# Changes to a minibinder against a ubiquitin-like domain-containing protein

The target was a ubiquitin-like domain-containing protein from Mycosphaerellaceae.

Target sequence: MSASHPGEPPPPLDTRSFSVMIQTSVQNFNLTVLNSTTVKELKQMIIDRVPEGQNLCDTDGRMYLILHPWNEMERMLDMDEFVMGTTGVKEGDTIAVITRPIIKGEGEQFEIEYKLV

Starting binder sequence: SLFEKLKGKPGLIIRVYRKLSEKEKKRLGKKGRELLYEVRLYPEADLEEQLDEVEKEMGKDEFKRFLRIMGFKSRKEFKKHADLILNIIRNRNQ

All structures and binding outcomes here were computed, and none has been checked by experiment.

## L12H

L12, in the binder's first strand, rested against the target's Y114 and was changed to histidine. The binder with L12H was predicted to underperform the baseline, the starting design, by a wide margin. It could not be placed reliably on the target, so its contacts were unknown. A polar imidazole was probably a poor substitute for leucine's hydrophobic surface beside the tyrosine ring.

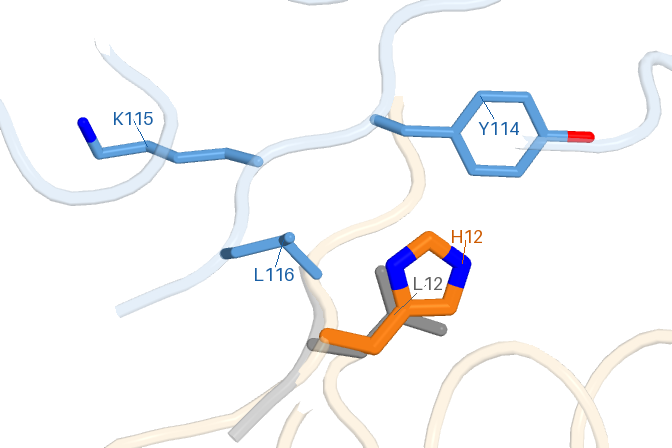
L12H overlaid on the baseline pose, with the old side chain in gray, the new one in orange and target residues Y114, K115 and L116 in blue. Dashes in these pictures mark polar contacts in a single prediction; the text goes by what most predictions agree on, which may be fewer bonds.

## I14A

I14A shortened another first-strand side chain that lay against the target's Y114. On a quick computational pass, the change seemed to hurt binding badly. No dependable model of the complex emerged. Alanine lacks most of isoleucine's bulk, so it may have left a hollow where a close hydrophobic fit was needed.

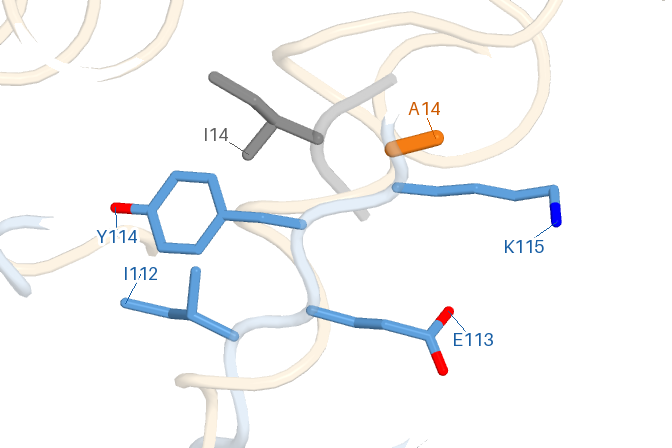
I14A overlaid on the baseline pose, with target residues I112 to K115.

## P10R

P10, in the binder loop before the first strand, only grazed the target's V117 and was replaced with arginine. The modelled interface after P10R was plausibly as stable as before, and the change was not kept. R10 made fuller contact with V117, and the binder's H81 gained contact with the target's R100, but these additions apparently counted for little.

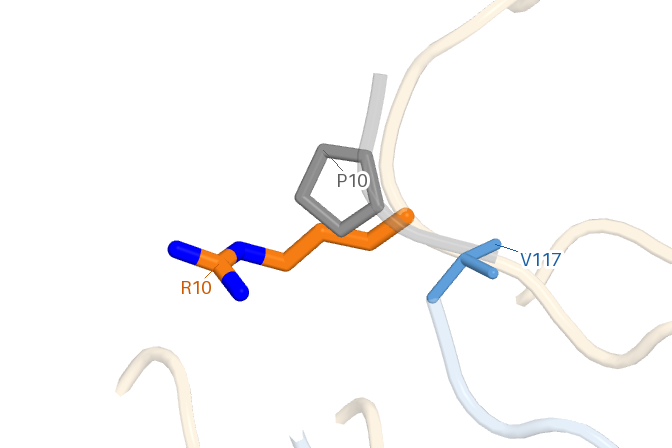
P10R beside the target's V117.

## H81W

H81W enlarged a residue in the binder's fifth helix. The histidine had hydrogen-bonded to the target's T99 backbone and to its Y114, while also leaning on that tyrosine. The computed verdict was essentially unchanged binding, so the baseline stayed.

W81 kept the backbone bond and lay against both T99 and Y114. The hydrogen bond to Y114 disappeared, as did the contact between the binder's I85 and that residue. The larger ring's added surface may have roughly offset these losses.

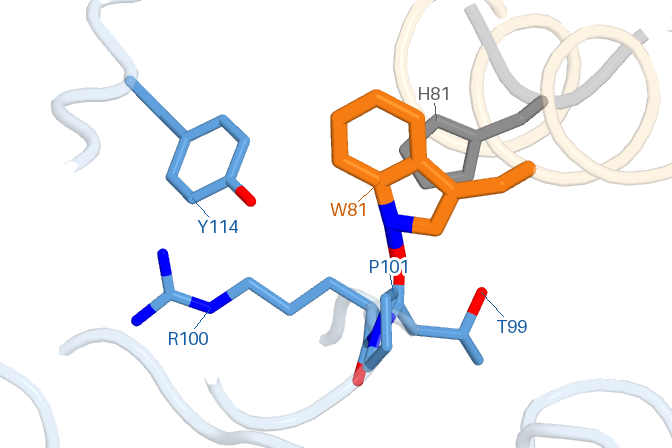
H81W among target residues T99, R100, P101 and Y114.

## I14Y

I14Y put an aromatic ring in place of the first-strand isoleucine that touched the target's Y114. With this change, predicted affinity fell steeply. The variant had no trustworthy bound structure. Since alanine had also fared badly, the position probably depended on isoleucine's size and shape, with tyrosine too bulky to fit.

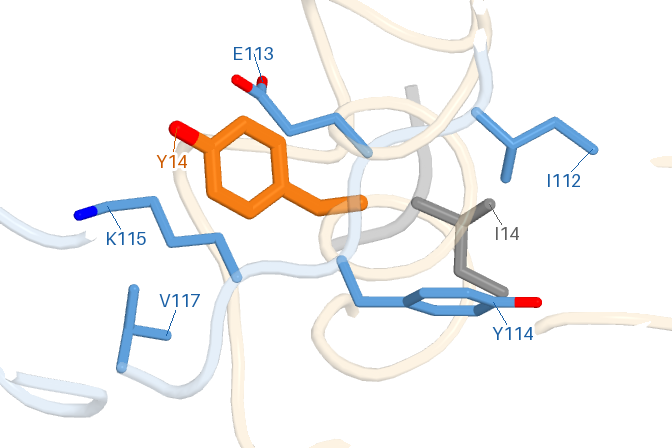
I14Y overlaid on the baseline pose, with target residues I112 to K115 and V117.

## L84A

L84, in the binder's fifth helix, made only glancing contact with the target's S25 and was trimmed to alanine. When introduced into this binder, L84A greatly improved predicted binding, and the variant became the baseline.

A84 also just brushed S25, so direct contacts did not explain the gain. One possibility is that a small side chain, and one well suited to a helix, let this helix settle more comfortably beside the target's loop.

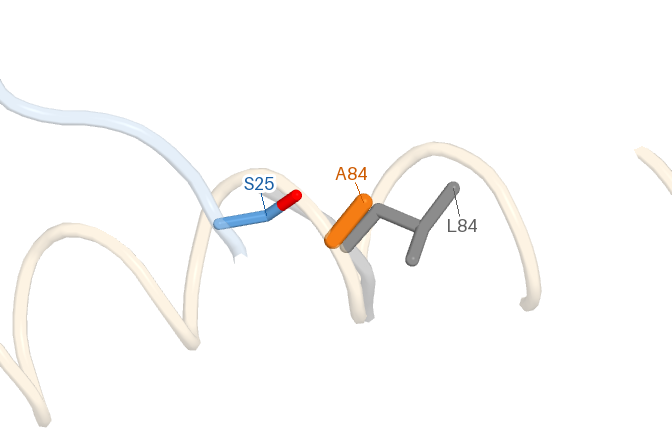
L84A beside the target's S25.

## L36E

L36, in the binder's second strand, sat against the target's F110 and was changed to glutamate. The binder with L36E was predicted to underperform the baseline, which now carried L84A.

E36 scarcely reached F110. Contacts also moved elsewhere: the binder's I13 lost its side-chain contact with the target's K115, and the binder's I89 parted from the target's W70. A carboxylate probably made a poor cover for the phenylalanine ring that leucine had helped bury.

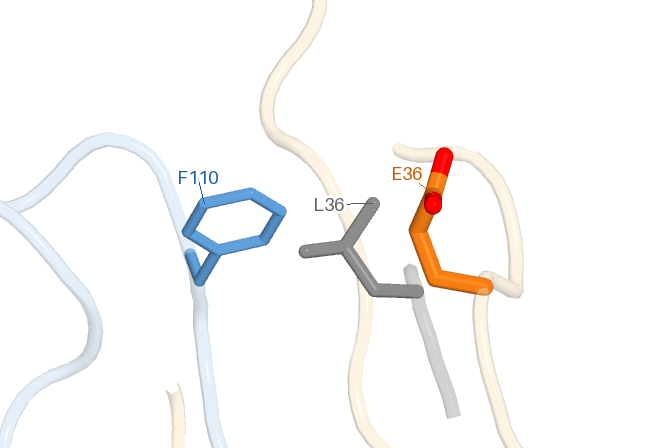
L36E beside the target's F110.

## N87P

N87P placed proline in the binder's fifth helix, where asparagine had rested on the target's S25. A quick look at the prediction suggested that it hurt binding.

P87 still met S25, and the backbone of the binder's A84 gained a hydrogen bond to that serine, but the binder's M70 lost contact with the target's Y114. Proline lacks the amide hydrogen used in helical hydrogen bonding, so distortion of the helix may have outweighed the new bond.

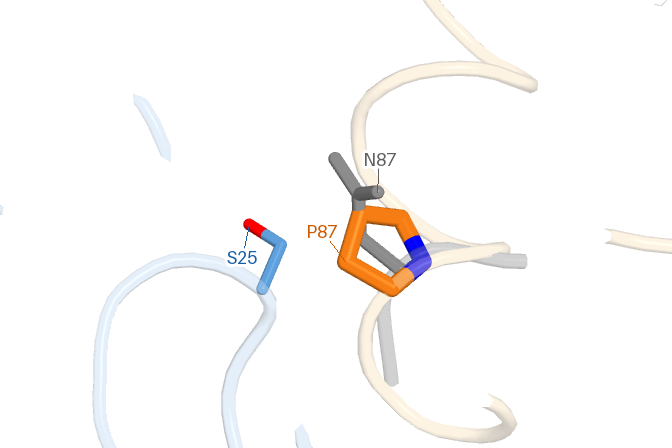
N87P beside the target's S25.

## K9L

K9, a binder loop residue in marginal contact with the target's V117, was replaced with leucine. With K9L, the expected affinity for the target dropped sharply. No reliable binding arrangement was found, and lysine's faint contact did not account for so large a loss. A hydrophobic residue may have disturbed the loop leading into the first strand.

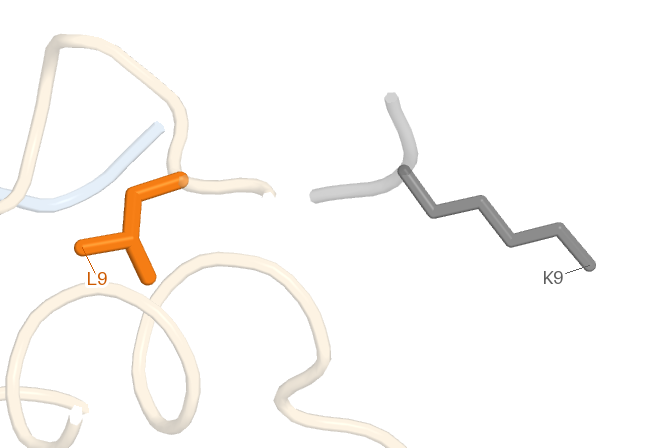
K9L overlaid on the baseline pose, with no target residue near enough to be drawn.

## A84K

A84K put a long, charged side chain at the fifth-helix position where alanine skimmed the target's S25. Introduced into the baseline, it impaired predicted binding.

K84 made similarly little contact with S25, while the binder's I88 gained contact with it. Neither observation explained the loss. Alanine had now outperformed both leucine and lysine, which suggested that small size was what suited this position.

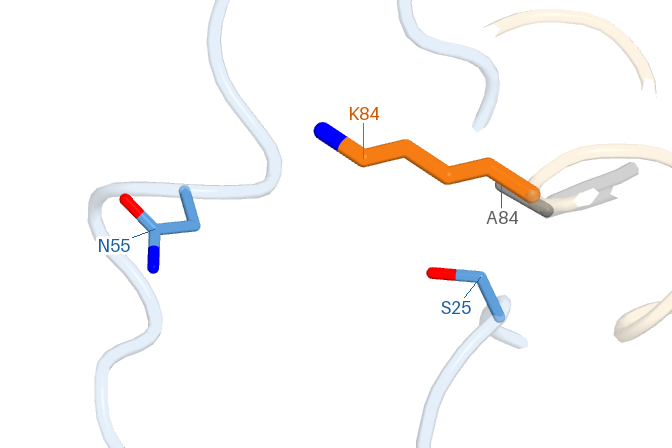
A84K with target residues S25 and N55.

## G11V

G11, at the start of the binder's first strand, shared a backbone hydrogen bond with the target's V117 and was changed to valine. The modelled interface after G11V was plausibly far less stable.

V11 kept the bond and added side-chain contact with V117. However, the binder's I13 and M70 lost their packing against the target's K115 and Y114, respectively, and the binder's R15 came close to the similarly charged K115. Making room for a branched side chain probably disturbed the fit along the paired strands.

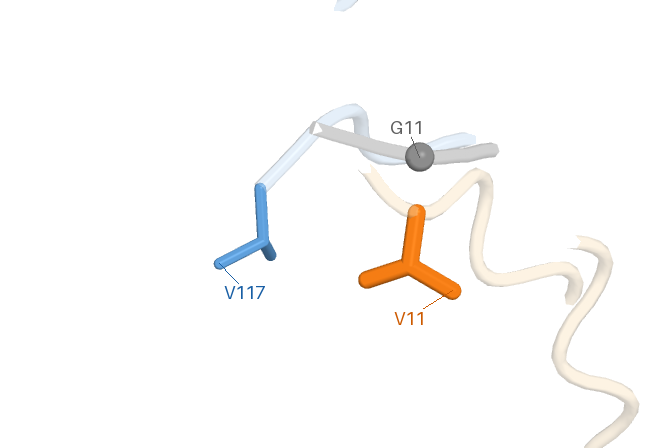
G11V beside the target's V117.

## Y17L

Y17L replaced a first-strand tyrosine whose backbone paired with the target's E111 and whose side chain both lay against and hydrogen-bonded to the target's E113. The verdict from the prediction was reduced binding.

L17 retained the backbone pairing and still touched E113, but had no hydroxyl to bond with it. Among other shifts, the binder's R15 lost its salt bridge to E113. Tyrosine may therefore have helped hold the glutamate in position for the arginine.

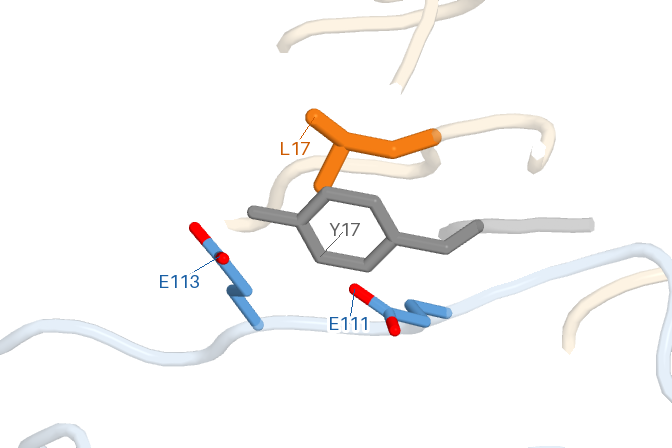
Y17L with target residues E111 and E113.

## I13L

I13, in the binder's first strand, paired with the backbone of the target's K115 and nestled against both that lysine and the target's V117. It was changed to its isomer, leucine. With I13L, computed affinity fell a long way.

L13 kept the backbone bond and the V117 contact but no longer lay against K115. Farther off, the target's W70 lost contact with the binder's I89 and R92 and met its I85 instead. Isoleucine branches next to the backbone and favors strands, so its shape probably mattered beyond simple hydrophobicity.

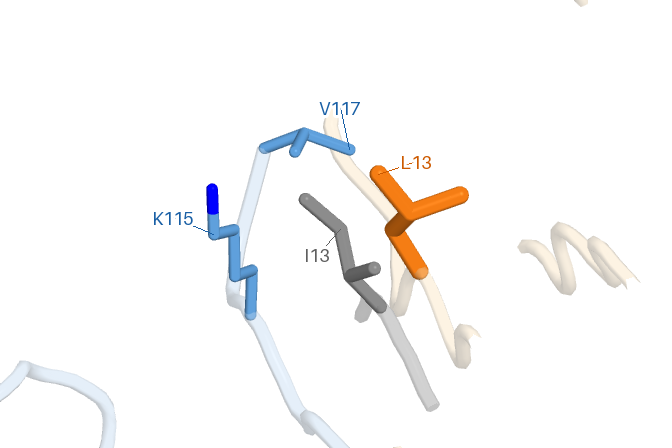
I13L with target residues K115 and V117.

## P10I

P10I exchanged the binder's loop proline, which lightly touched the target's V117, for isoleucine. When introduced into this binder, it severely impaired modelled binding.

I10 hardly engaged V117 either, but the binder shifted on the target. Its I13 and I89 lost their packing against the target's K115 and W70, respectively. Arginine had been tolerated here in the starting design, so losing proline was unlikely to be the whole cause. A branched hydrophobic residue may have favored a different loop shape.

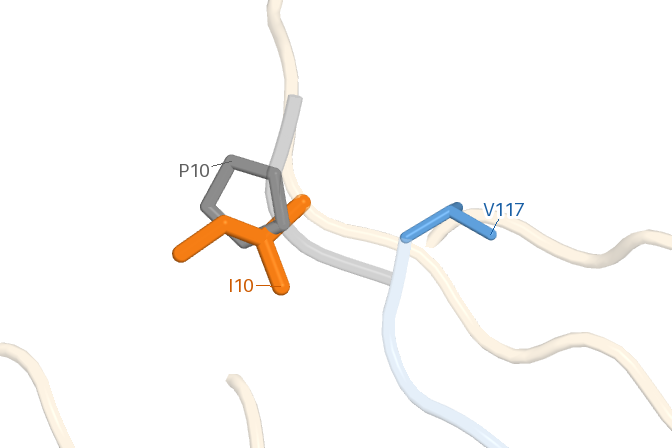
P10I beside the target's V117.

## K19E

K19E reversed a charge in the binder's first strand. The lysine had hydrogen-bonded to the backbone of the target's E108, paired with the backbone of its Q109, and lain along its Q109 and E111. The binder with K19E fell short of the baseline in predicted binding.

E19 kept the Q109 contacts but lost the E108 bond and brought a negative charge near E111. A new salt bridge between the binder's R65 and the target's E108 apparently did not compensate. This acidic stretch of the target likely suited a positive side chain better.

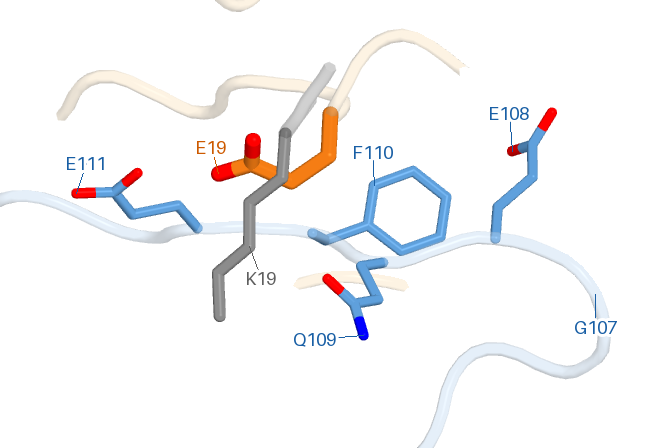
K19E with target residues G107 to E111.

## K19H

K19H replaced the same binder lysine, with its contacts to the target's E108, Q109 and E111, with histidine. On a quick computational pass, it seemed to hurt binding.

H19 preserved the backbone pairing with Q109 and formed a hydrogen bond to E111. The E108 bond was again missing, and the binder's R33 lost its salt bridge to the target's E113. Both replacements pointed to lysine's reach and positive charge as the likely advantages.

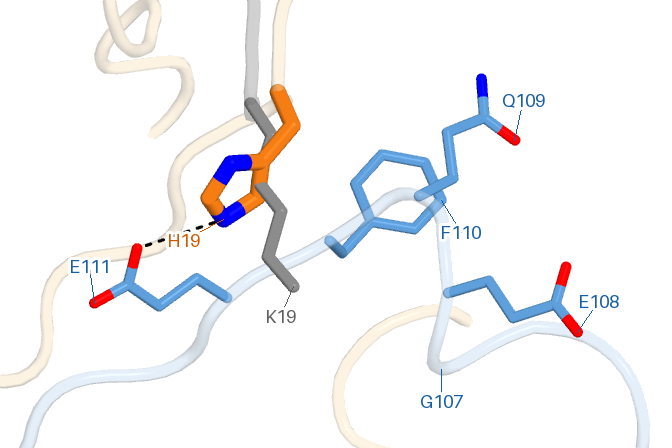
K19H with target residues G107 to E111.

## I14D

I14D introduced aspartate where the first-strand isoleucine met the target's Y114. The interface after I14D was plausibly much less stable, according to the prediction. As with alanine and tyrosine, the bound arrangement was too uncertain to interpret. Burying a charge is costly, and together these variants suggested a need for a medium-sized hydrophobic side chain.

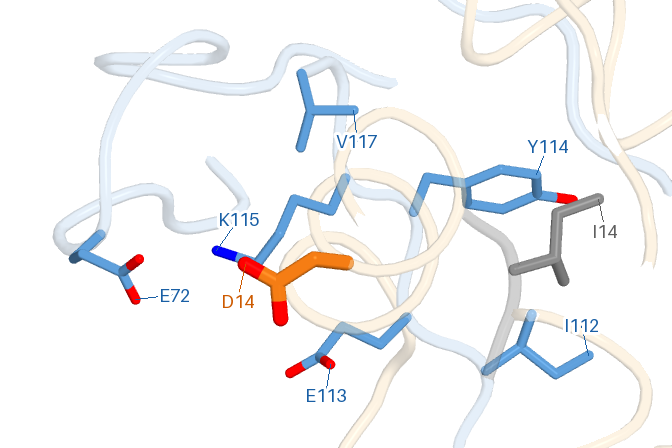
I14D overlaid on the baseline pose, with target residues E72, I112 to K115 and V117.

## I89V

I89, in the binder's fifth helix, contacted the target's W70 and L116 and was shortened to valine. The computed verdict on I89V was improved binding, and the change was carried forward.

V89 stayed against W70 but no longer lay on L116, so the contacts alone did not explain the gain. Removing one carbon may have eased crowding while preserving a hydrophobic surface for the tryptophan.

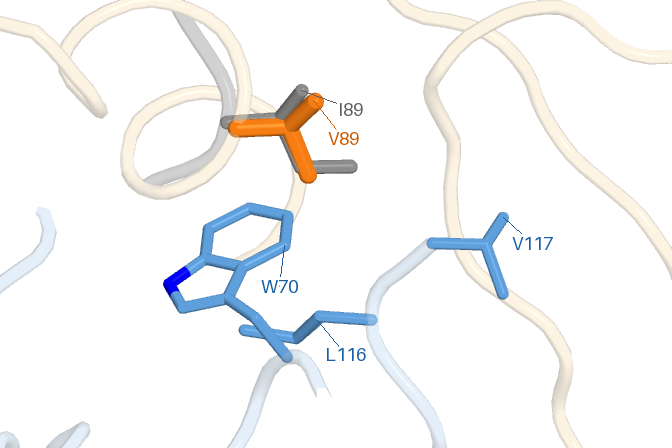
I89V with target residues W70, L116 and V117.

## L84A+I89V

The best design overall carried L84A+I89V. It was predicted to bind far better than the starting design, and its interface was modelled with confidence.

Final binder sequence: SLFEKLKGKPGLIIRVYRKLSEKEKKRLGKKGRELLYEVRLYPEADLEEQLDEVEKEMGKDEFKRFLRIMGFKSRKEFKKHADAILNIVRNRNQ

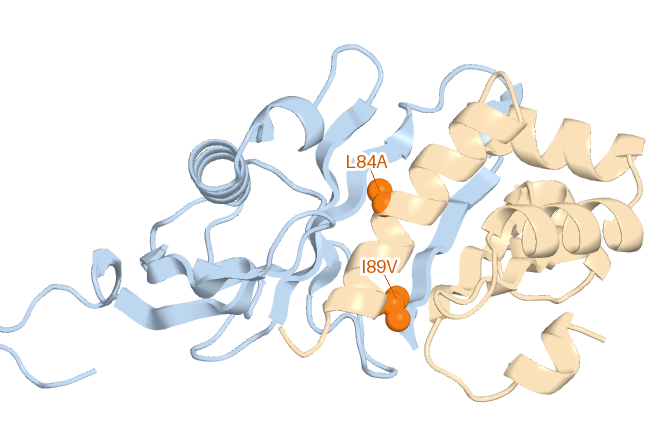
The whole final complex, with the target in pale blue, the binder in pale orange and the L84A+I89V side chains as orange spheres.

The predictions favored a binder strand paired with the target's strand from Q109 to V117, through the backbones of binder residues 11, 13, 15, 17 and 19. They preferred glycine at 11 and isoleucine at 13. Hydrophobic side chains covered the target's aromatic rings: the binder's L12, I14, M70 and I85 met Y114, and its V16, L36 and I69 met F110. The target's acidic E111 and E113 were matched by the binder's positive R15, K19 and R33 and by the hydroxyl of its Y17.

In the binder's fifth helix, the predictions favored compact side chains: alanine at 84, near the target's S25, and valine at 89, against its W70. Histidine and tryptophan served about equally at binder position 81, each bonding to the target's T99 backbone.

The predictions argued against polar or charged replacements at binder positions 12, 14 and 36, shrinking or enlarging I14, giving up Y17 or K19, and putting proline at 87. They also disfavored leucine at 9 and isoleucine at 10, even though that binder loop made little contact with the target.